# Interface mutations in a minibinder against a DUF4440 protein

The target is a DUF4440 domain-containing protein from Erysipelotrichales.

Target sequence: MYNTLLQLEKDFFKISKITDIIWLNDTLHDDFKEIGSSGLVFNKQDTMKALSSLKSNKEIAIYNFEFLNLKLDCWMVHYVTKDKNEMTYRTSIWLKEDRLKIIFHQATKLNGQHTLNES

Starting binder sequence: MEELSPSQIMAKILEVMREVLKLVNGDDESDEESAKLAEEALRIIAELLGVSTDDVLEAFLKERQ

Backbone model:
């Protein structure tokens, strides 16, 4: 489960995956909601439009990746990403239906210095 | 193999959100803007998972005392 969820989160930073409309539509839950760093809420349609317009992969390192089981077929993951000089705390909720689908994501910009480890 | 109650599910989510507040503000979990962001996330998650939002939000606000 750890490696499966980690790979799915990594796939959202790969242009080859997020421009694959079939993969994106199948991986985003129909009720998906995302909270951006501004506090604005985006639905599945908004997210698909934004992701499908990207032109290049992001150079993103993932740190502190952890997951927990909330209930049957429901997991929460949380981790930090570093993109050049910006760090972002990310939280996602995944549901297993016919396949794993993401139903929630929140990206929060980190202010100041923080401890990063893979422990 | 006992399923968690809605309160237990939200308690686990709150534990993660407390870690978020710690990472954003260091050890100062009382920052109003960070708390509002965490509160909005809890409200959305509760709605998505079909959990009552009123009890969860009230518990979260009391923990910040």
């Amino acid at each position: 489960m750890y490696n499966t969820l980690l790979q799915l989160e990594k796939d959202f930073f790969k242009i080859s995956k997020i421009t694959d409309i079939i993969w994106l539509n199948d991986t985003l839950h129909d009720d998906f909601k995302e909270i951006g760093s501004s506090g604005l809420v985006f639905n599945k349609q908004d997210t698909m439009k934004a992701l499908s317009s990207l032109k290049s992969n992001k150079e993103i390192a993932i740190y502190n990746f952890e997951f927990l089981n909330l209930k049957l077929d429901c997991w929460m993951v949380h981790y930090v990403t570093k993109d050049k000089n910006e760090m972002t705390y990310r939280t996602s909720i995944w549901l297993k239906e016919d396949r794993l689908k993401i139903i929630f994501h929140q990206a929060t910009k980190l202010n100041g210095q923080h401890t990063l480890n893979e422990s | 193999m006992e399923e968690l109650s809605p309160s237990q599910i939200m308690a686990k989510i709150l534990e993660v959100m407390r870690e978020v507040l710690k990472l954003v503000n260091g050890d100062d979990e009382s920052d109003e803007e960070s708390a509002k962001l965490a509160e909005e996330a809890l409200r959305i998650i509760a709605e998505l998972l079909g959990v009552s939002t009123d009890d969860v939000l009230e518990a979260f606000l009391k923990e910040r005392q």

All structures and binding effects described here are computed predictions and have not been measured experimentally.

## Helix 1 near target Tyr89

The first mutant carries L4P+E19Y+L23F, and predicted affinity falls relative to the starting design, which remains the baseline. Originally, binder Leu4 and Glu19 graze target Leu70 and Tyr89, respectively, while binder Leu23 rests on Tyr89 and hydrogen-bonds through its backbone to target His114. The mutant cannot be placed reliably, so crowding by the new aromatic rings is only a possibility.

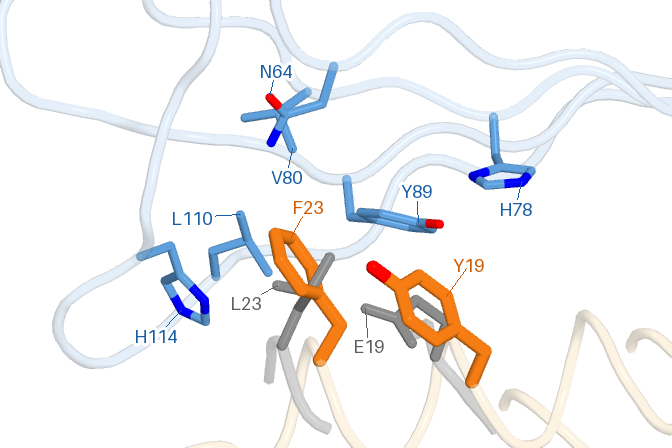
L23F and E19Y near target Tyr89, Leu110 and His114, with old side chains gray, new ones orange and target residues blue. These views use one predicted model apiece and draw its polar contacts as dashes; the discussion ignores those that don't recur across predictions.

With I13Y+V20W+E40S, predicted affinity also falls. In the baseline binder, Ile13 lies against target Leu70 and Met76, Val20 meets target Tyr89, and Glu40 skims target Gly39 and Val41. No dependable complex emerges for the mutant. Large rings may fit poorly where compact aliphatic groups sat.

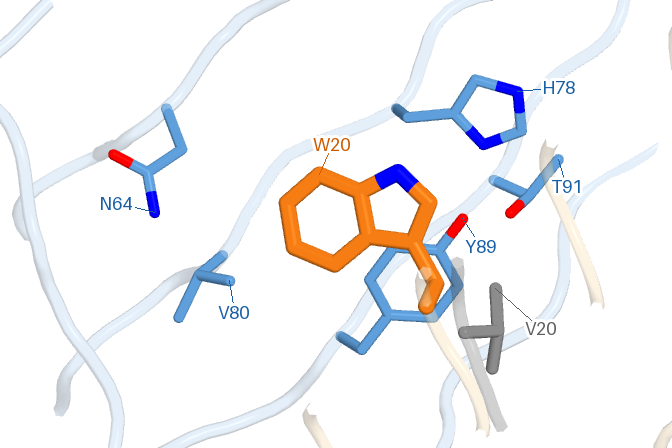
V20W beside target His78, Val80, Tyr89 and Thr91.

## Both helices around target Ile35, Tyr89 and Gln106

V20A+E40K raises predicted affinity and becomes the baseline. Binder Ala20 still reaches target Tyr89, and Lys40 replaces the marginal contacts of glutamate with a hydrogen bond to the backbone of target Gly39. Lysine can donate to a backbone carbonyl, which a charged glutamate cannot. This plausibly outweighs the contact lost between binder Met17 and target Thr91, although the effects of the two mutations cannot be separated.

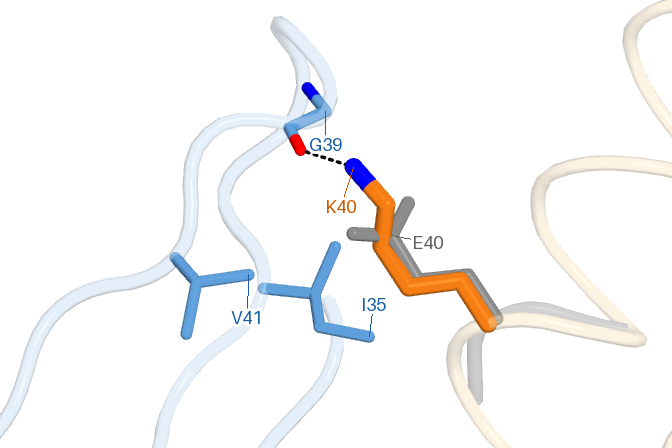
E40K with target Ile35, Gly39 and Val41.

Adding M1S+A38H+A41K makes predicted affinity rise again, and all three mutations are carried forward. Binder positions 1 and 38 have no lasting target contact before or after. Where Ala41 only brushed the surface, Lys41 lies against target Ile35 and Gln106 and hydrogen-bonds to Gln106 and Thr108. Its hydrocarbon stem and charged tip suit this mixed patch, making it the likeliest contributor. Binder Met17 also gains contact with target Thr91 and Gln106, and the backbone of binder Val16 bonds to target Tyr89.

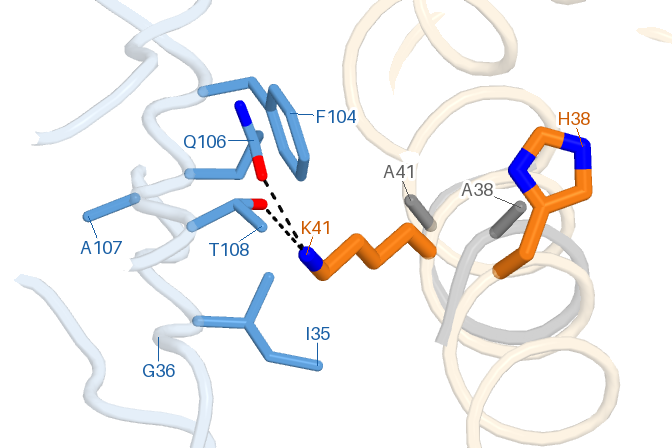
A41K and A38H, shown with target Ile35, Phe104, Gln106 and Thr108.

For A20L+L49R, predicted affinity falls steeply. The baseline sets binder Ala20 against target Tyr89 and binder Leu49 against target Ile93, whereas the mutant has no trustworthy binding position. Leucine may crowd the first site, and arginine brings a charge to a nonpolar contact at the second.

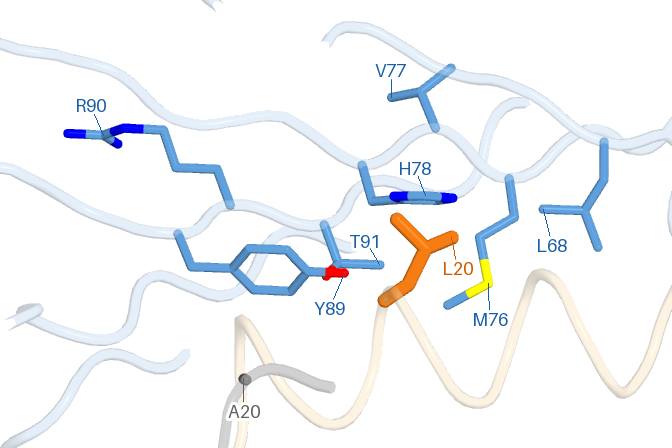
A20L, overlaid on the baseline pose, near target His78, Tyr89 and Thr91.

I9L+V16I+K40Q likewise produces a large fall in predicted affinity. Before mutation, binder Ile9 contacts target Leu70 and Lys71, Val16 contacts target Met76 and His78, and Lys40 lies on target Ile35 while bonding to Gly39. The mutant's placement is uncertain, so contacts cannot explain why such modest chemical changes cost so much.

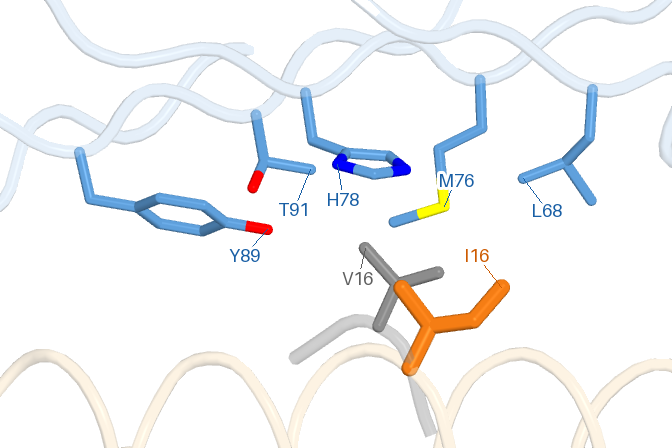
V16I among target Leu68, Met76, His78 and Tyr89.

A20K+L37I+K41A leaves predicted affinity about level, and the baseline is kept. Binder Ala41 gives up the hydrogen bonds to target Gln106 and Thr108, but Lys20 now supplies them from the other helix, suggesting that either position can serve this polar patch. Binder residue 37 shifts from target Ile35 and Ser37 to Gly39. The contacts recently gained by binder Val16 and Met17 disappear.

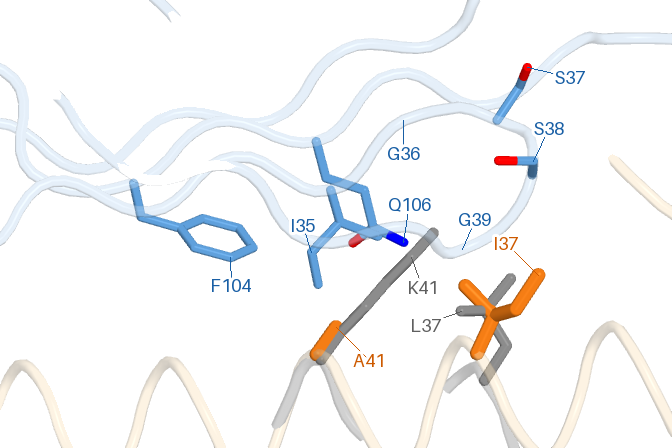
K41A and L37I with target Ile35, Ser37, Gly39 and Gln106.

In the I9W+V16W+A20V mutant, predicted affinity falls sharply. Binder Trp9 and Val20 keep the partners of their predecessors, and Trp16 extends across target Met76, His78, Tyr89, Thr91 and Gln106, hydrogen-bonding to Tyr89 and Thr91. However, binder Met17 loses target Thr91 and Gln106, and binder Leu23 loses target Leu110. The added bulk may displace its neighbors, so a richly connected side chain need not improve the whole interface.

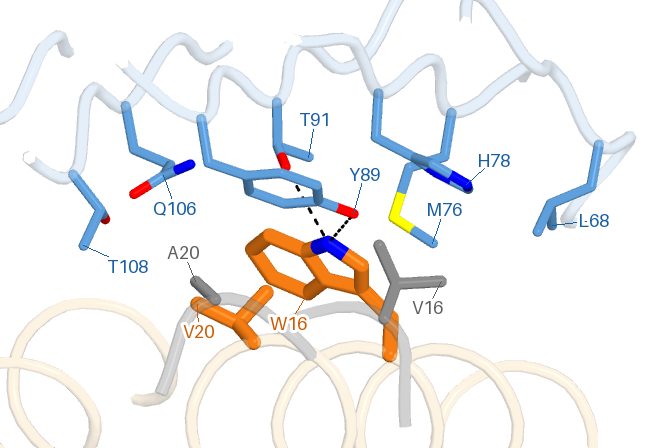
V16W and A20V with target Met76, His78, Tyr89, Thr91 and Gln106.

## The end of helix 1 and the adjoining loop

With V24A+S30A, predicted affinity rises, giving a new baseline. Binder residue 24 only grazes the target stretch from Thr108 to Asn111 as either valine or alanine, and loop residue 30 has no persistent partner. Binder Lys41 gains a hydrogen bond to the backbone of target Ala107. A subtle repositioning may be responsible, since the mutated residues' own contacts do not explain the gain.

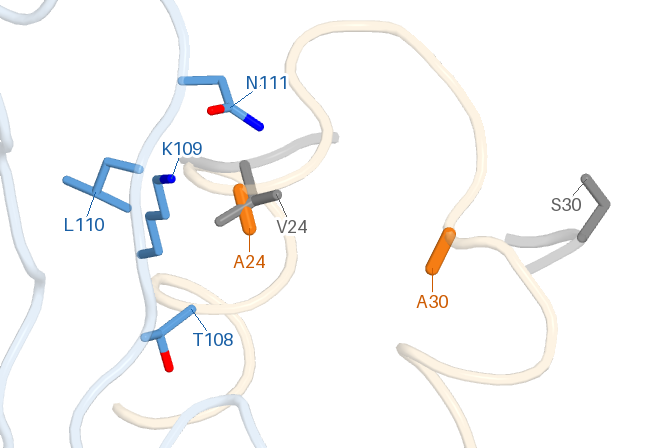
V24A and S30A, shown with target Thr108, Lys109, Leu110 and Asn111.

## The helical faces over the target's strands

L37I+L48I makes no appreciable difference to predicted affinity and is not adopted. Binder Ile37 again trades target Ile35 and Ser37 for Gly39. Binder Ile48 keeps target Ile103 and Phe104 but loses Asp31 and Lys33, which suggests that the nonpolar partners matter more. Binder Val16 exchanges its backbone bond to target Tyr89 for a packing contact.

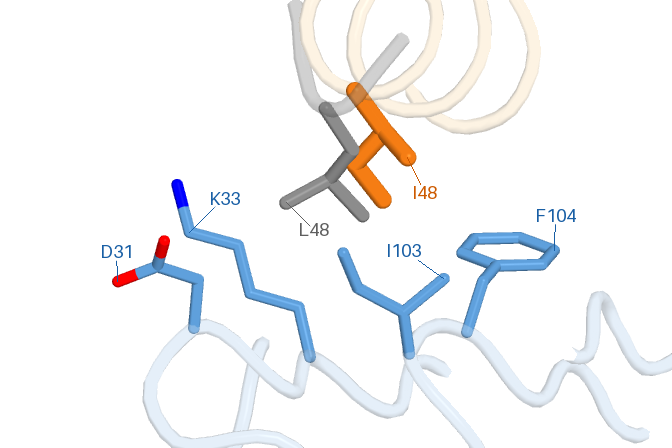
L48I beside target Asp31, Lys33, Ile103 and Phe104.

E19Q+A20V+I44Q brings a steep fall in predicted affinity. In the baseline, binder Glu19 and Ala20 touch target Tyr89, while Ile44 nestles among target Lys33, Ile35, Val41 and Phe104. The mutant yields no credible bound arrangement. Burying a polar amide in that largely hydrophobic patch is probably costly, though the other mutations may contribute.

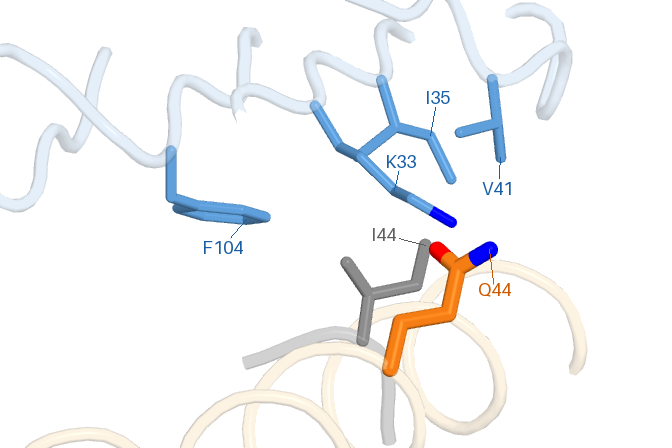
I44Q, superimposed on the baseline pose, with target Lys33, Ile35, Val41 and Phe104.

With V16M+L37S+I45F, predicted affinity again falls far below the baseline. The replaced binder residues all pack against the target: Val16 against Met76 and His78, Leu37 against Ile35 and Ser37, and Ile45 against Ile93 and Phe104. How the mutant would sit is unresolved. Methionine and phenylalanine may overfill their sites, while serine removes nonpolar surface.

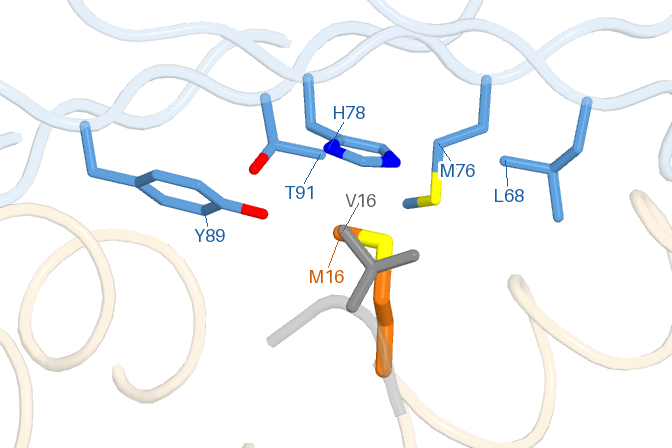
V16M, placed on the baseline pose, near target Met76, His78 and Tyr89.

A20Q+I44Y lowers predicted affinity greatly. Binder Gln20 keeps target Tyr89 and adds hydrogen bonds to Thr91 and Gln106, but Tyr44 retains only target Ile35 and Val41, losing Lys33 and Phe104. Target Tyr89 also loses its bond to binder Val16 and its contact with binder Glu19, and binder Leu37 slips from target Ile35 toward Gly39. The new hydrogen bonds apparently fail to compensate for the disturbed packing.

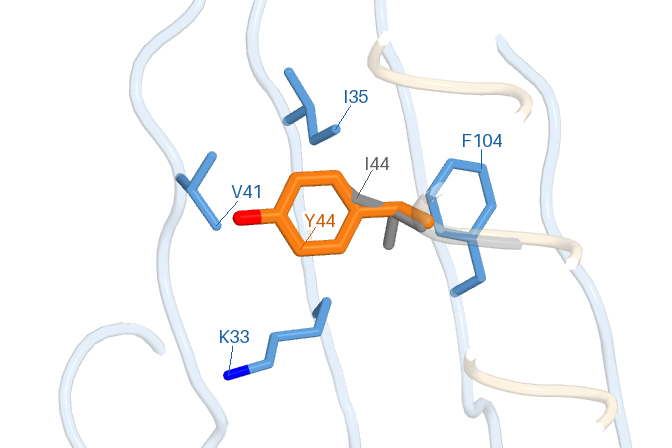
I44Y with target Lys33, Ile35, Val41 and Phe104.

For I13L+K40F+L48E, the fall in predicted affinity is also large. The baseline uses binder Ile13 against target Leu70 and Met76, Lys40 at target Ile35 and Gly39, and Leu48 against target Asp31, Lys33, Ile103 and Phe104. Without a reliable mutant complex, the explanation rests on chemistry. The Phe40 side chain cannot donate lysine's hydrogen bond, and Glu48 would put negative charge beside both an aspartate and hydrophobic groups.

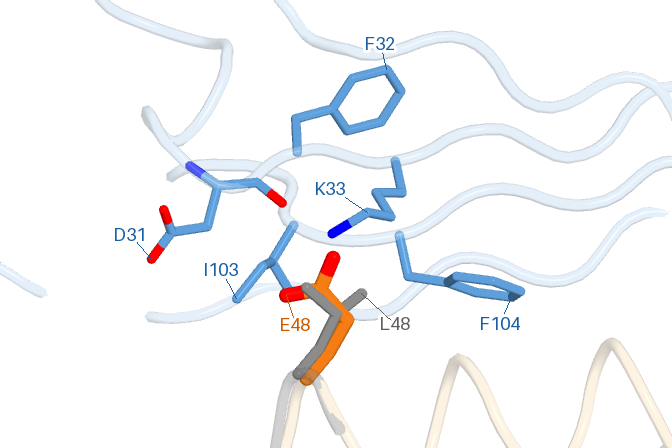
L48E near target Asp31, Lys33, Ile103 and Phe104.

A20L+L37R sends predicted affinity sharply down. Binder Leu20 reaches target Thr108 as well as Tyr89, but Arg37 abandons target Ile35 and Ser37 without finding a stable partner. Binder Val16 loses its bond to target Tyr89, Glu19 loses contact with the same ring, and Met17 loses target Gln106. A new backbone bond from binder Leu23 to target His114 seems insufficient to offset these losses.

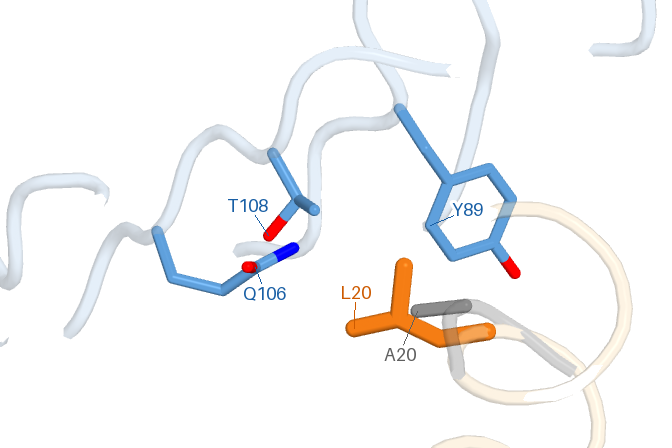
A20L with target Tyr89, Gln106 and Thr108.

## The interface rim and outer surface

With K12A+E15R+L37I, predicted affinity rises, and this mutant becomes the baseline. Binder Lys12 lay against target Leu68, whereas Ala12 only skims Leu68 and Met76, and residue 15 has no sustained contact in either form. Binder Ile37 moves to target Gly39, and Val16 packs against target Tyr89 in place of its backbone bond. Both shifts also occur in the neutral L37I+L48I mutant, so the contacts do not settle the cause. Helix stabilization by alanine or altered surface charge could contribute.

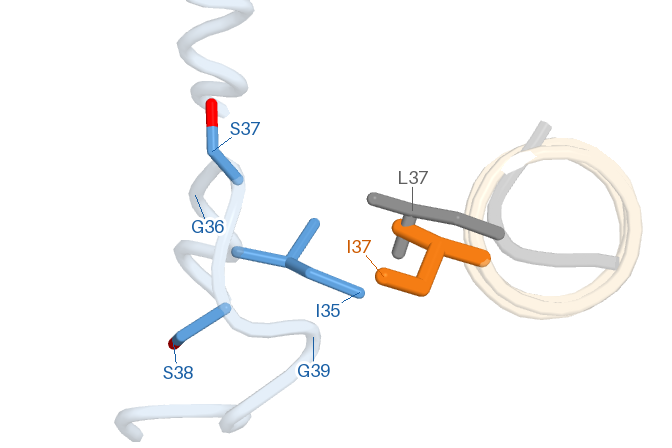
L37I beside target Ile35, Ser37 and Gly39.

K22S+D55K causes predicted affinity to fall. Neither binder position engages the target consistently, before or after, and binder Val16 even gains contact with target Thr91. The interface offers no explanation, although the mutations might affect the binder's own helices or charge balance.

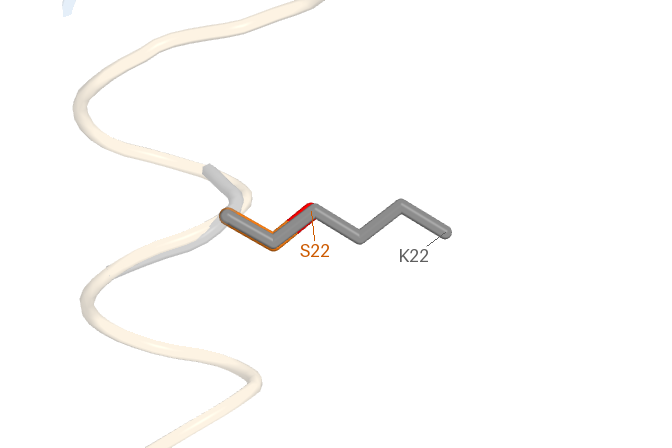
K22S, with no target residue near enough to be drawn.

For S5T+P6E+E32P, predicted affinity falls as well, leaving the baseline in place. These binder positions lack stable target contacts in both designs, and a new backbone hydrogen bond from binder Leu49 to target Lys71 does not account for the decline. Removing a proline from helix 1 and adding one to helix 2 may alter the backbone's preferred shape.

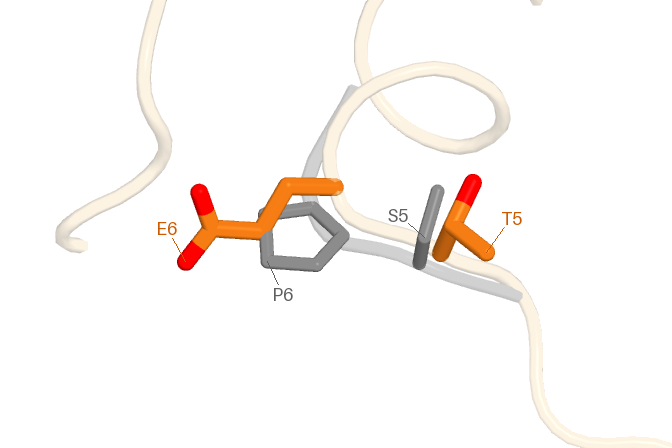
S5T and P6E, with no target residue within drawing range.

## The complete interface

The best design is the baseline established by K12A+E15R+L37I. It carries M1S+K12A+E15R+V20A+V24A+S30A+L37I+A38H+E40K+A41K, its interface is modelled with confidence, and its predicted affinity is far above that of the starting design.

Final binder sequence: SEELSPSQIMAAILRVMREALKLANGDDEADEESAKIHEKKLRIIAELLGVSTDDVLEAFLKERQ

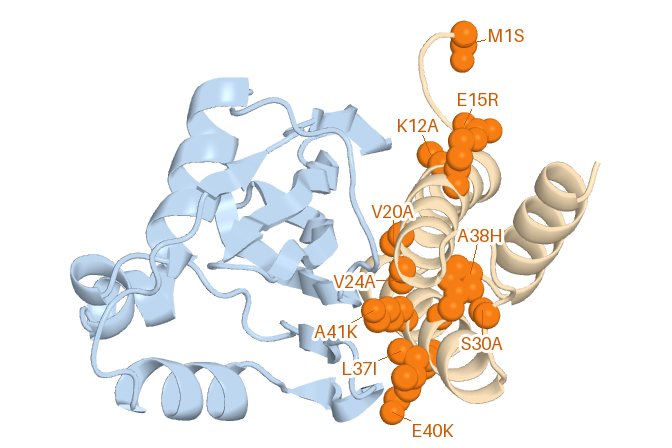
The whole final complex, with the target pale blue, the binder pale orange and side chains that differ from the start as orange spheres.

The predictions favor aliphatic side chains over the target's strands. On binder helix 1, Ile9, Ile13 and Val16 cover the target surface around Leu70, Met76 and His78, Met17 reaches target Thr91 and Gln106, and Glu19, Ala20 and Leu23 gather around target Tyr89. On helix 2, Ile44, Ile45, Leu48 and Leu49 cover the hydrophobic patch formed by target Ile35, Val41, Ile93, Ile103 and Phe104. Leucine or isoleucine suits binder position 37.

Beside this packing, the models favor long hydrogen-bond donors: binder Lys40 for the backbone of target Gly39, and Lys41 for target Gln106, Ala107 and Thr108. Alanine is preferred at binder position 20 while Lys41 is present, though lysine is tolerated there in a mutant with Ala41.

The predictions disfavor mutants with aromatic bulk at binder positions 9, 13, 16, 20, 44 or 45, or with polar or charged replacements at 37, 44, 48 or 49. Because every mutation appears in combination, these preferences are inferences. Their common theme is to avoid gaining a hydrogen bond at the expense of broad, close nonpolar packing.